# Nanobody variants against ribosomal protein bL17

Target, large ribosomal subunit protein bL17: MAYRKLGRDSSARKALLRSILTSFFAHGRIETTEAKAKETASLADQMITLAKRGDLHARRQVLSFLMDEEVTKKLFDIIAPKYQERQGGYTRVLKLGPRRGDAAPMAILELV

Starting nanobody, numbered sequentially along the chain: EVQLVESGGGLVKPGGSLRLSCAASGFTDDLKYNAWFRQAPGKEREFVSAIIQDVLELYADSVKGRFTISRDNAKNSLYLQMNSLRAEDTAVYYCARARRTRDVQRAGDYTYWGQGTLVTVSS

Modelled complex:
């Protein structure tokens, strides 16, 4: 029985983004590469939009992605209520410039 | 320019299944927001499902558990697998894609649209 090759970049990328996003909501900011910060920012904005709705369907969708009950609870109960009067743009990316070694462009992603 | 063409619609009995496809042509590498909307006669176009950056899948409450969205980058195609179909699923289904959105569930946030494929669920 042969395994069908899965898109490894897709599975690994999903796991990475889940980890970054979970840590981001747990701490309110993270330092990462600029590319990852921008990707995470888009997902974070959608997660906050879902959490502002506050219904059970939205909570289940967020939990199915984050897979972290405590962070999901924090997002719904603490983070999202702060943004009820704002429509989008809940995060910002602050560029830090290249890091040592590989000169990768670095950034901070933080809640607005 | 980007063009989207839906296919796979048709007539099906309640409880049945259909798989919708949306083939894209043109430059689509940066279109990370991929969605299905539908419009029943006399109703507003409504959100069905989206896949964002190939990792985040969102579903309207009315279709969750019955519909599955997926994308095939190699074929530049978006799919909607529709199971356990009901009469209220009867609508014209549209695929939509965008580079950026503020609210994935808002039709107005999408840049590119197909012409639609009709799904009819009836006895």

All structures and changes in binding described here are computational predictions, and none has been confirmed by measurement.

## 1. Leu58→Pro

With Leu58→Pro installed, the nanobody is predicted to be a far inferior binder. In the starting sequence, Leu58 of CDR2 rests against target Leu50 and Gln61, whereas the variant cannot be placed reliably on the target. Proline shortens the side chain's reach and constrains the backbone, and either effect could be responsible. The starting nanobody remains the parent sequence.

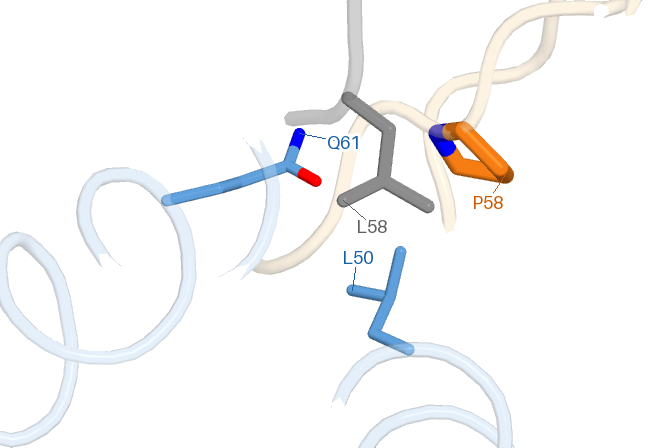
Leu58→Pro beside target Leu50 and Gln61, with the old side chain gray, the new one orange and target residues blue. Dashes in these pictures mark polar contacts in a single prediction; some don't hold up in repeat predictions, and the text doesn't count them.

## 2. Leu56→Val

Predicted binding after Leu56→Val is reduced. Leu56, also in CDR2, lies on a hydrophobic patch formed by target Leu43, Met47 and Phe65. The variant has no dependable binding geometry, but valine is one carbon shorter and plausibly reaches this patch less well. The parent sequence keeps leucine.

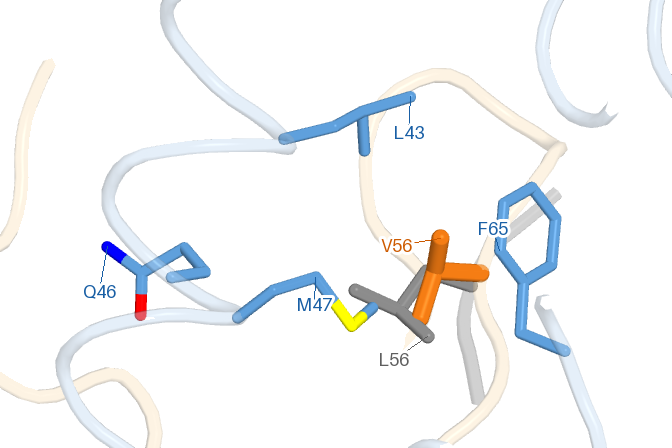
Leu56→Val with target Leu43, Gln46, Met47 and Phe65.

## 3. Leu56→Ile + Leu58→Arg

Following Leu56→Ile + Leu58→Arg, the modelled complex shows impaired binding. Together the two CDR2 leucines cover target Leu43, Met47, Leu50, Gln61 and Phe65; where their replacements sit is uncertain. Isoleucine branches closer to the backbone, and arginine brings charge to a largely nonpolar surface, so either may fit poorly. Neither is kept.

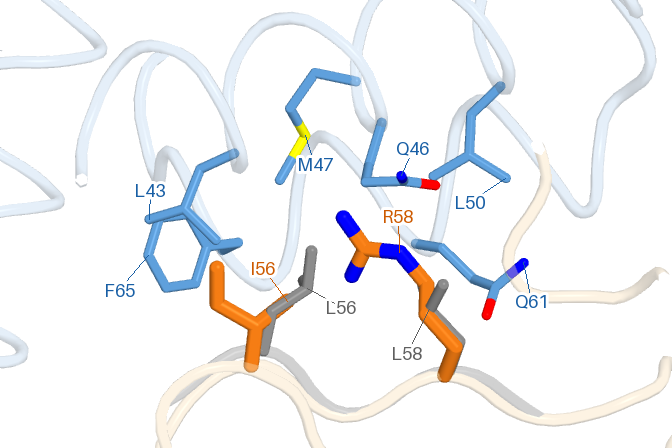
Leu56→Ile + Leu58→Arg laid onto the parent's pose, near target Leu43, Met47, Leu50, Gln61 and Phe65.

## 4. Tyr33→Gln + Val55→Gln

If Tyr33→Gln + Val55→Gln is introduced, the nanobody is expected to bind worse. In CDR1, Tyr33 hydrogen-bonds to target Ser42, which Gln33 only grazes. In CDR2, Gln55 retains valine's contacts with target Lys14 and Leu17 but exchanges Leu43 for Phe65. The cost could come from the missing bond or from placing a polar amide among hydrophobic side chains. The parent sequence stands.

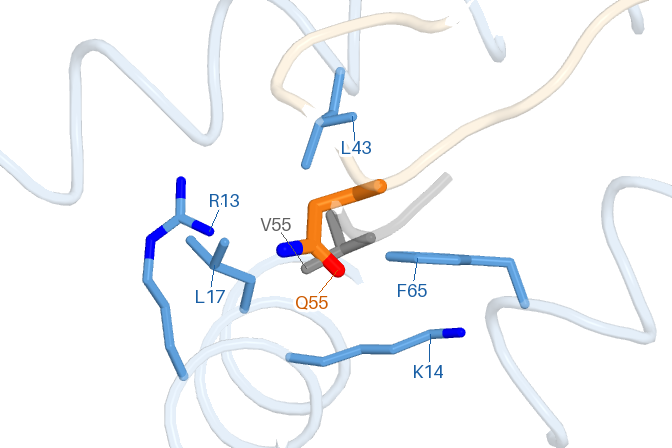
Val55→Gln with target Arg13, Lys14, Leu17, Leu43 and Phe65.

## 5. Gln53→Ile + Gln105→Tyr

The predicted effect of Gln53→Ile + Gln105→Tyr is to weaken binding. Ile53 in CDR2 keeps the backbone hydrogen bond to target Arg13 and adds contact with Leu43, but cannot reproduce glutamine's bond to the target Glu39 backbone. In CDR3, Tyr105 leans on target Leu50, replacing a hydrogen bond to target Arg53. Binder Tyr59 also loses its backbone bond to target His57. The added packing apparently fails to repay these polar losses, and both mutations are dropped.

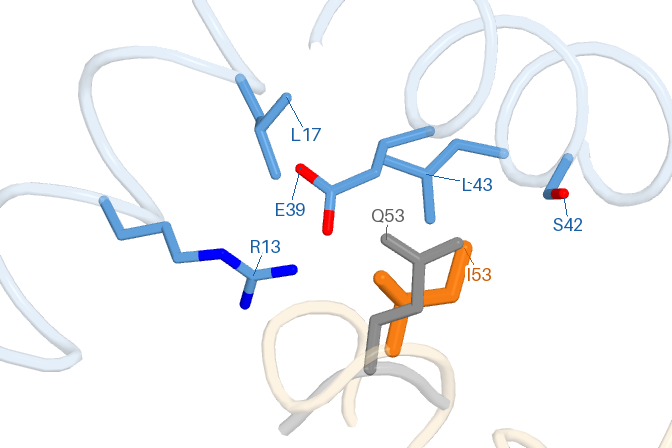
Gln53→Ile with target Arg13, Leu17, Glu39, Ser42 and Leu43.

## 6. Arg102→His + Gln105→Tyr

With Arg102→His + Gln105→Tyr, computed binding deteriorates sharply versus the parent sequence. In the parent's CDR3, Arg102 only skims target Gln46, Thr49 and Gln87, while Gln105 hydrogen-bonds to target Arg53. No reliable arrangement emerges for the variant, so contacts cannot explain the size of the drop. The pair is discarded.

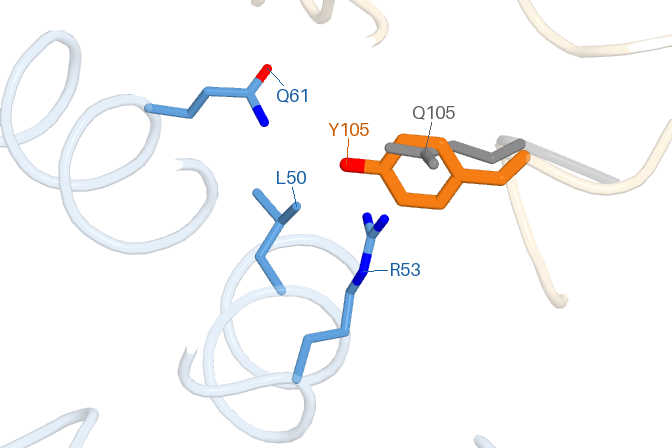
Gln105→Tyr laid onto the parent's pose, near target Leu50, Arg53 and Gln61.

## 7. Gln53→His

With Gln53→His installed, the nanobody is predicted to be a superior binder. His53 preserves the backbone bond to target Arg13 and the packing against Glu39. It gives up the bond to the Glu39 backbone but hydrogen-bonds to target Ser42 and settles against Ser42 and Leu43. Binder Val55 also gains contact with target Arg13. The imidazole ring probably suits this site because it offers both a flat packing face and polar nitrogens. This variant becomes the parent sequence.

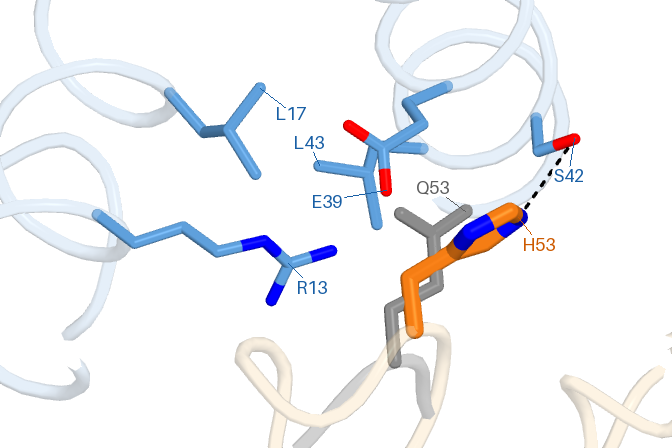
Gln53→His with target Arg13, Leu17, Glu39, Ser42 and Leu43.

## 8. Tyr33→Asn + Val104→Tyr

Predicted binding after Tyr33→Asn + Val104→Tyr is essentially unchanged. The short Asn33 largely loses tyrosine's contact with target Gln46, while Tyr104 in CDR3 holds Gln46 and extends to target Thr49 and Leu50. Elsewhere, binder Ile52 gains target Leu43, but some contacts lapse, including the backbone bond from framework Asp61 to target His57. Gains and losses may cancel, and the parent sequence is retained.

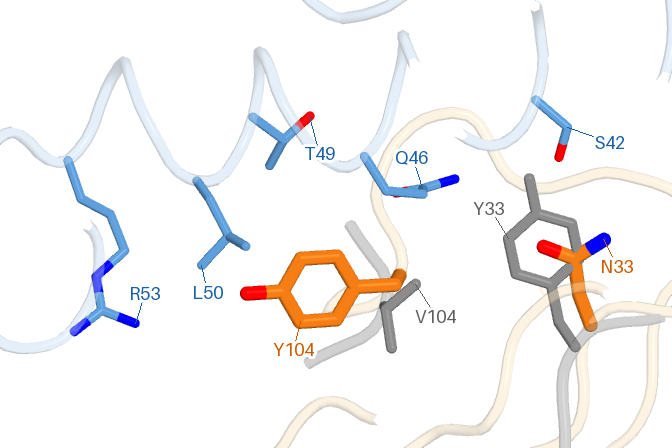
Tyr33→Asn + Val104→Tyr with target Ser42, Gln46, Thr49, Leu50 and Arg53.

## 9. Leu56→Phe + Arg102→Val

Following Leu56→Phe + Arg102→Val, the modelled complex shows improved binding. Phe56 covers the same hydrophobic patch as leucine and also reaches target Leu50. Val102 maintains the backbone bond to target Thr49, which does not need arginine's long, charged side chain. Binder Ile52 gains target Leu43, while binder Val55 leaves target Arg13. Either mutation could supply the benefit, and both enter the parent sequence.

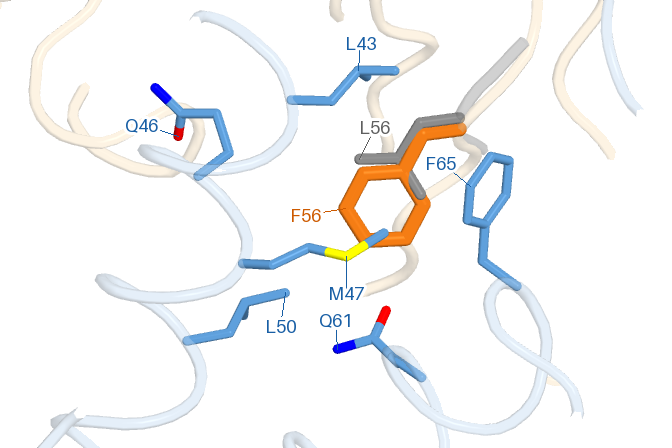
Leu56→Phe with target Leu43, Met47, Leu50 and Phe65.

## 10. Phe56→Val + Val102→Leu

If Phe56→Val + Val102→Leu is introduced, the nanobody is expected to bind worse. Val56 still meets target Met47 and Phe65 but no longer Leu43 or Leu50, while Leu102 preserves the backbone bond to target Thr49. An underfilled hydrophobic patch is the likely cause, since valine alone is also unfavorable in trial 2. Neither mutation is carried forward.

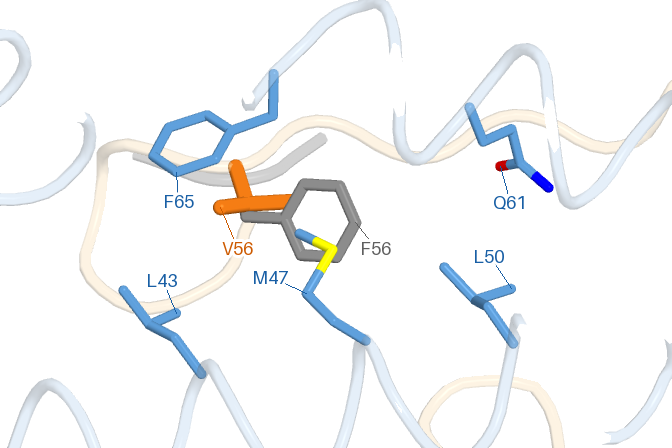
Phe56→Val with target Leu43, Met47, Leu50, Gln61 and Phe65.

## 11. Asp103→Tyr

The predicted effect of Asp103→Tyr is to weaken binding greatly. Both side chains lie against target Thr49, so the local CDR3 contact does not explain the result. Further away, binder Asp61 loses its backbone bond to target His57, and binder Lys32 approaches the likewise positive target Arg13, which may reflect an unfavorable shift of the nanobody. Asp103 stays.

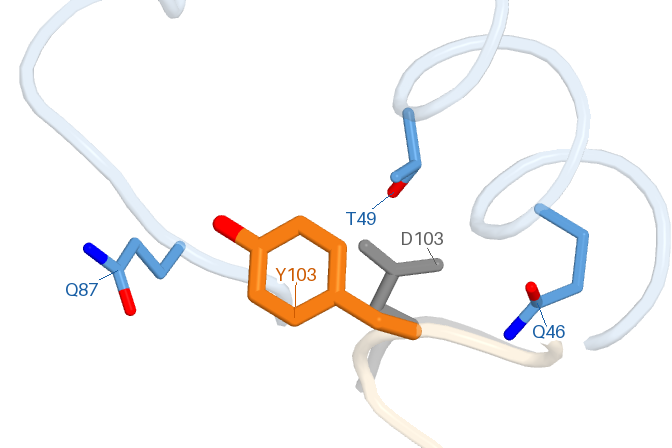
Asp103→Tyr with target Gln46, Thr49 and Gln87.

## 12. His53→Tyr + Thr101→Val

With His53→Tyr + Thr101→Val, computed binding holds about steady versus the parent sequence. Tyr53 retains the bonds to target Arg13 and Ser42, but loses the Glu39 bond and Leu43 contact that histidine makes in this parent. Val101 in CDR3 lacks a hydroxyl and bonds to target Gln46 through its backbone only. Binder Tyr33 releases target Ser42, while binder Val104 gains packing on target Gln46. Another polar ring seems tolerable at position 53, but the parent sequence is unchanged.

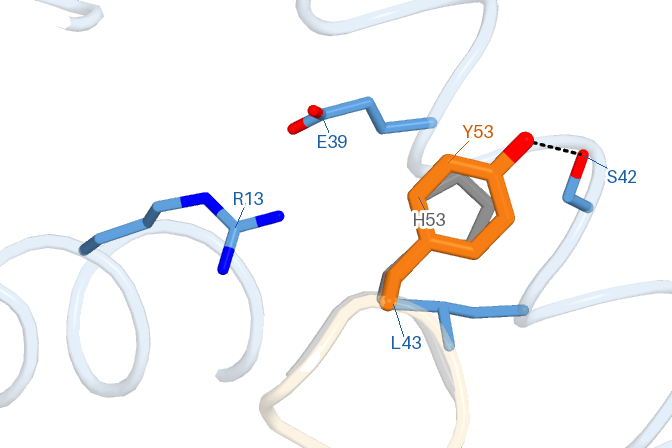
His53→Tyr with target Arg13, Glu39, Ser42 and Leu43.

## 13. Val55→Gly + Val104→Ala

With Val55→Gly + Val104→Ala installed, the nanobody is predicted to be a far inferior binder. The parent's Val55 nestles among target Lys14, Leu17, Leu43 and Phe65, and its Val104 backbone bonds to target Gln46. The variant's placement is uncertain. Glycine removes a hydrophobic side chain and may loosen CDR2, although a contribution from alanine cannot be excluded. Both valines remain.

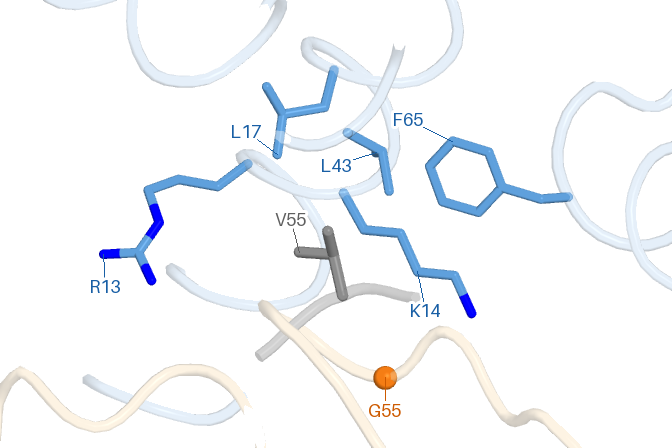
Val55→Gly with target Arg13, Lys14, Leu17, Leu43 and Phe65.

## 14. Thr101→Val + Gln105→Pro

Predicted binding after Thr101→Val + Gln105→Pro is reduced. Val101 again forfeits the side-chain bond to target Gln46, and Pro105 makes no lasting contact where glutamine bonds to target Arg53. Backbone bonds from binder Val104 to target Gln46 and from binder Asp61 to target His57 also disappear. Because Val101 is tolerated in trial 12, distortion of CDR3 by proline is a plausible but unproven cause. The pair is not kept.

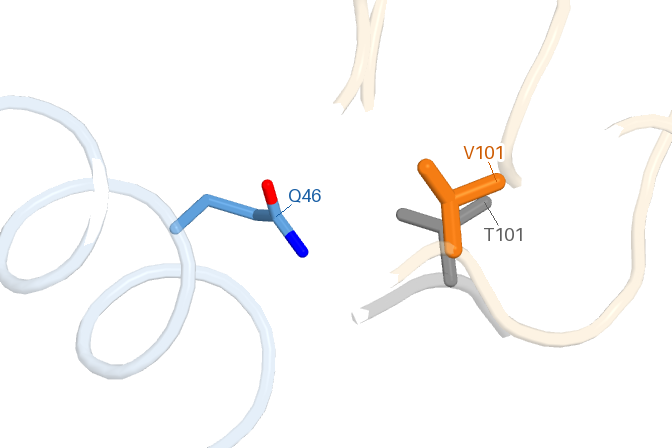
Thr101→Val with target Gln46.

## 15. Tyr33→His + His53→Phe

Following Tyr33→His + His53→Phe, the modelled complex shows severely impaired binding. His33 still bonds to target Ser42 but no longer rests on Gln46. Phe53 packs much as histidine does, yet its nonpolar ring cannot hydrogen-bond to target Glu39 or Ser42. A new salt bridge between binder Arg100 and target Asp45 apparently does not compensate. The parent sequence stands.

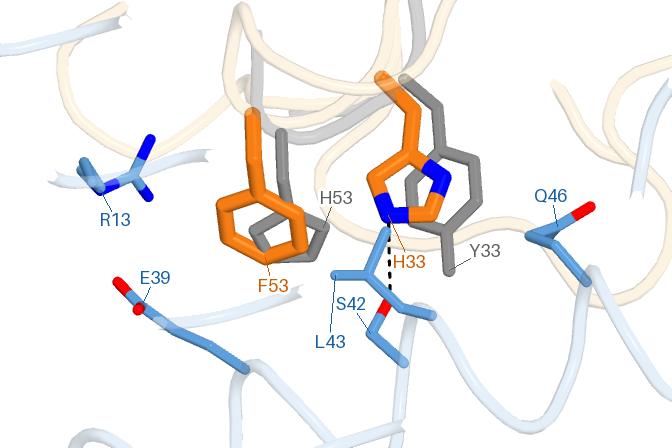
Tyr33→His + His53→Phe with target Arg13, Glu39, Ser42, Leu43 and Gln46.

## 16. Leu58→Asn

If Leu58→Asn is introduced, the nanobody is expected to bind far worse. Leucine lies against target Leu50 and Gln61, and without it the model again finds no trustworthy complex. Asparagine is similar in size but polar. Together with trial 1, this suggests that the position needs leucine's hydrophobic reach, whatever proline does to the backbone. Leu58 is retained.

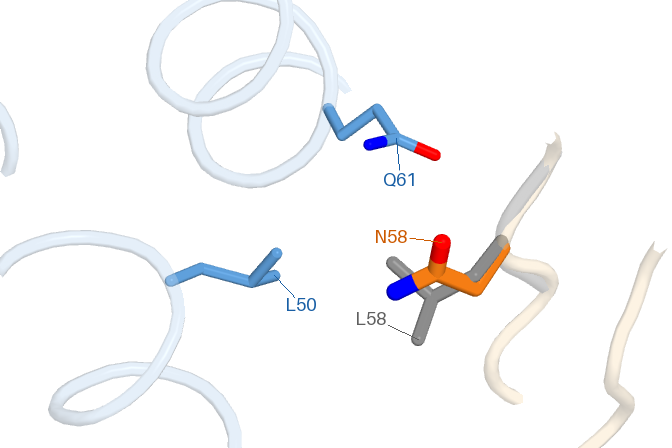
Leu58→Asn laid onto the parent's pose, near target Leu50 and Gln61.

## 17. Tyr33→Leu + His53→Asn

The predicted effect of Tyr33→Leu + His53→Asn is to weaken binding. Leu33 gives up tyrosine's hold on target Ser42 and Gln46. Asn53 bonds to target Arg13 and the Glu39 backbone, but lacks histidine's packing and its Ser42 bond. Neither position now engages target Ser42, which may account for part of the decline. Both mutations are dropped.

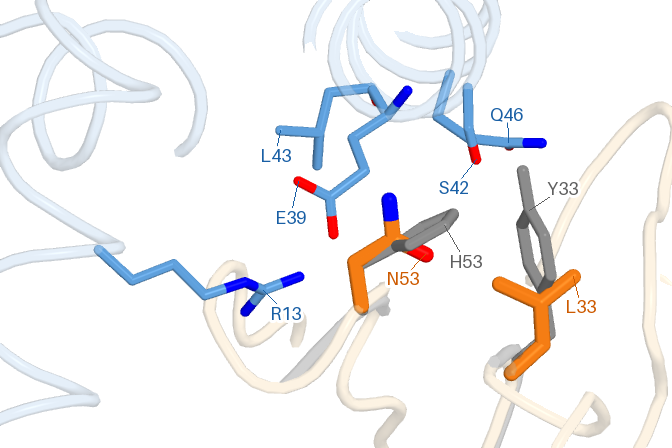
Tyr33→Leu + His53→Asn with target Arg13, Glu39, Ser42, Leu43 and Gln46.

## 18. Ile52→Val + Phe56→Leu

With Ile52→Val + Phe56→Leu, computed binding improves over the parent sequence. In CDR2, the smaller Val52 keeps target Leu43 and releases Gln46, while the restored Leu56 picks up target Gln46 and releases Leu50. Binder Val102 and Val104 gain packing on target Gly88 and Gln46, respectively, and binder His53 leaves target Leu43. The smaller pair may let CDR3 settle closer, though their effects cannot be separated. Both are carried forward.

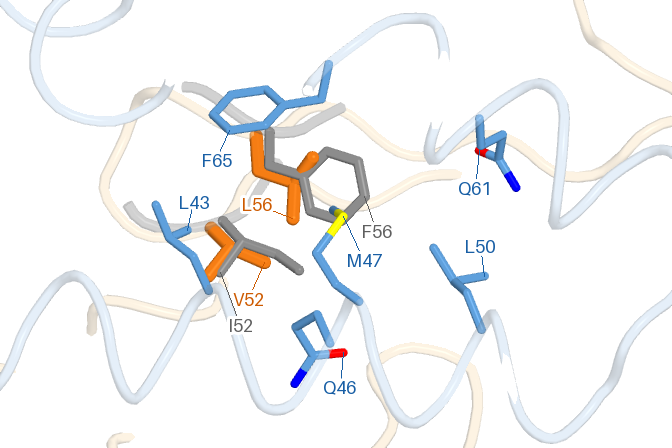
Ile52→Val + Phe56→Leu with target Leu43, Gln46, Met47, Leu50 and Phe65.

## Final design and target preferences

The best design of the series carries Ile52→Val + Gln53→His + Arg102→Val. It has a confidently modelled interface and is predicted to bind far better than the starting nanobody.

Final sequence: EVQLVESGGGLVKPGGSLRLSCAASGFTDDLKYNAWFRQAPGKEREFVSAIVHDVLELYADSVKGRFTISRDNAKNSLYLQMNSLRAEDTAVYYCARARRTVDVQRAGDYTYWGQGTLVTVSS

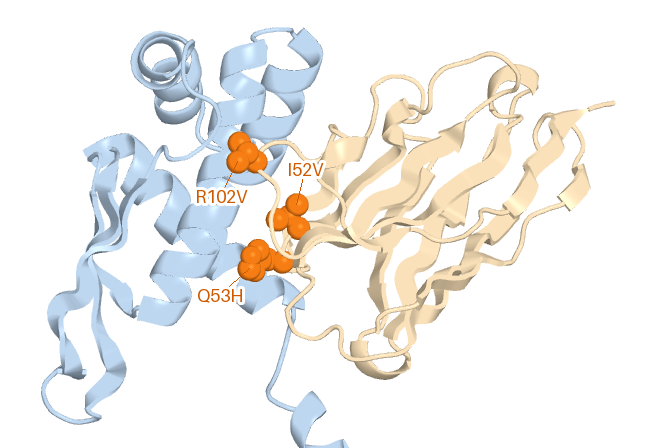
The final complex, with the target pale blue, the binder pale orange and side chains that differ from the start as orange spheres.

The predictions favor a hydrophobic CDR2 against the target's helices, with binder Val52, Val55, Leu56 and Leu58 covering target Leu17, Leu43, Met47, Leu50 and Phe65. Position 56 accommodates leucine or phenylalanine, depending on the accompanying residues. Beside this core, they favor rings able to hydrogen-bond to target Ser42: tyrosine at binder position 33 and histidine, or possibly tyrosine, at 53.

Much of the remaining interface uses the binder's backbone, with Tyr59 and Asp61 bonding to target His57, and Thr101, Val102 and Val104 to target Gln46. Valine serves at binder position 102, and aspartate is strongly preferred to tyrosine at 103.

The clearest binder substitutions to avoid are proline or asparagine at 58, valine at 56 and tyrosine at 103. On the weaker evidence of paired mutations, the predictions also disfavor glycine or glutamine at 55, isoleucine, phenylalanine or asparagine at 53, and tyrosine or proline at 105.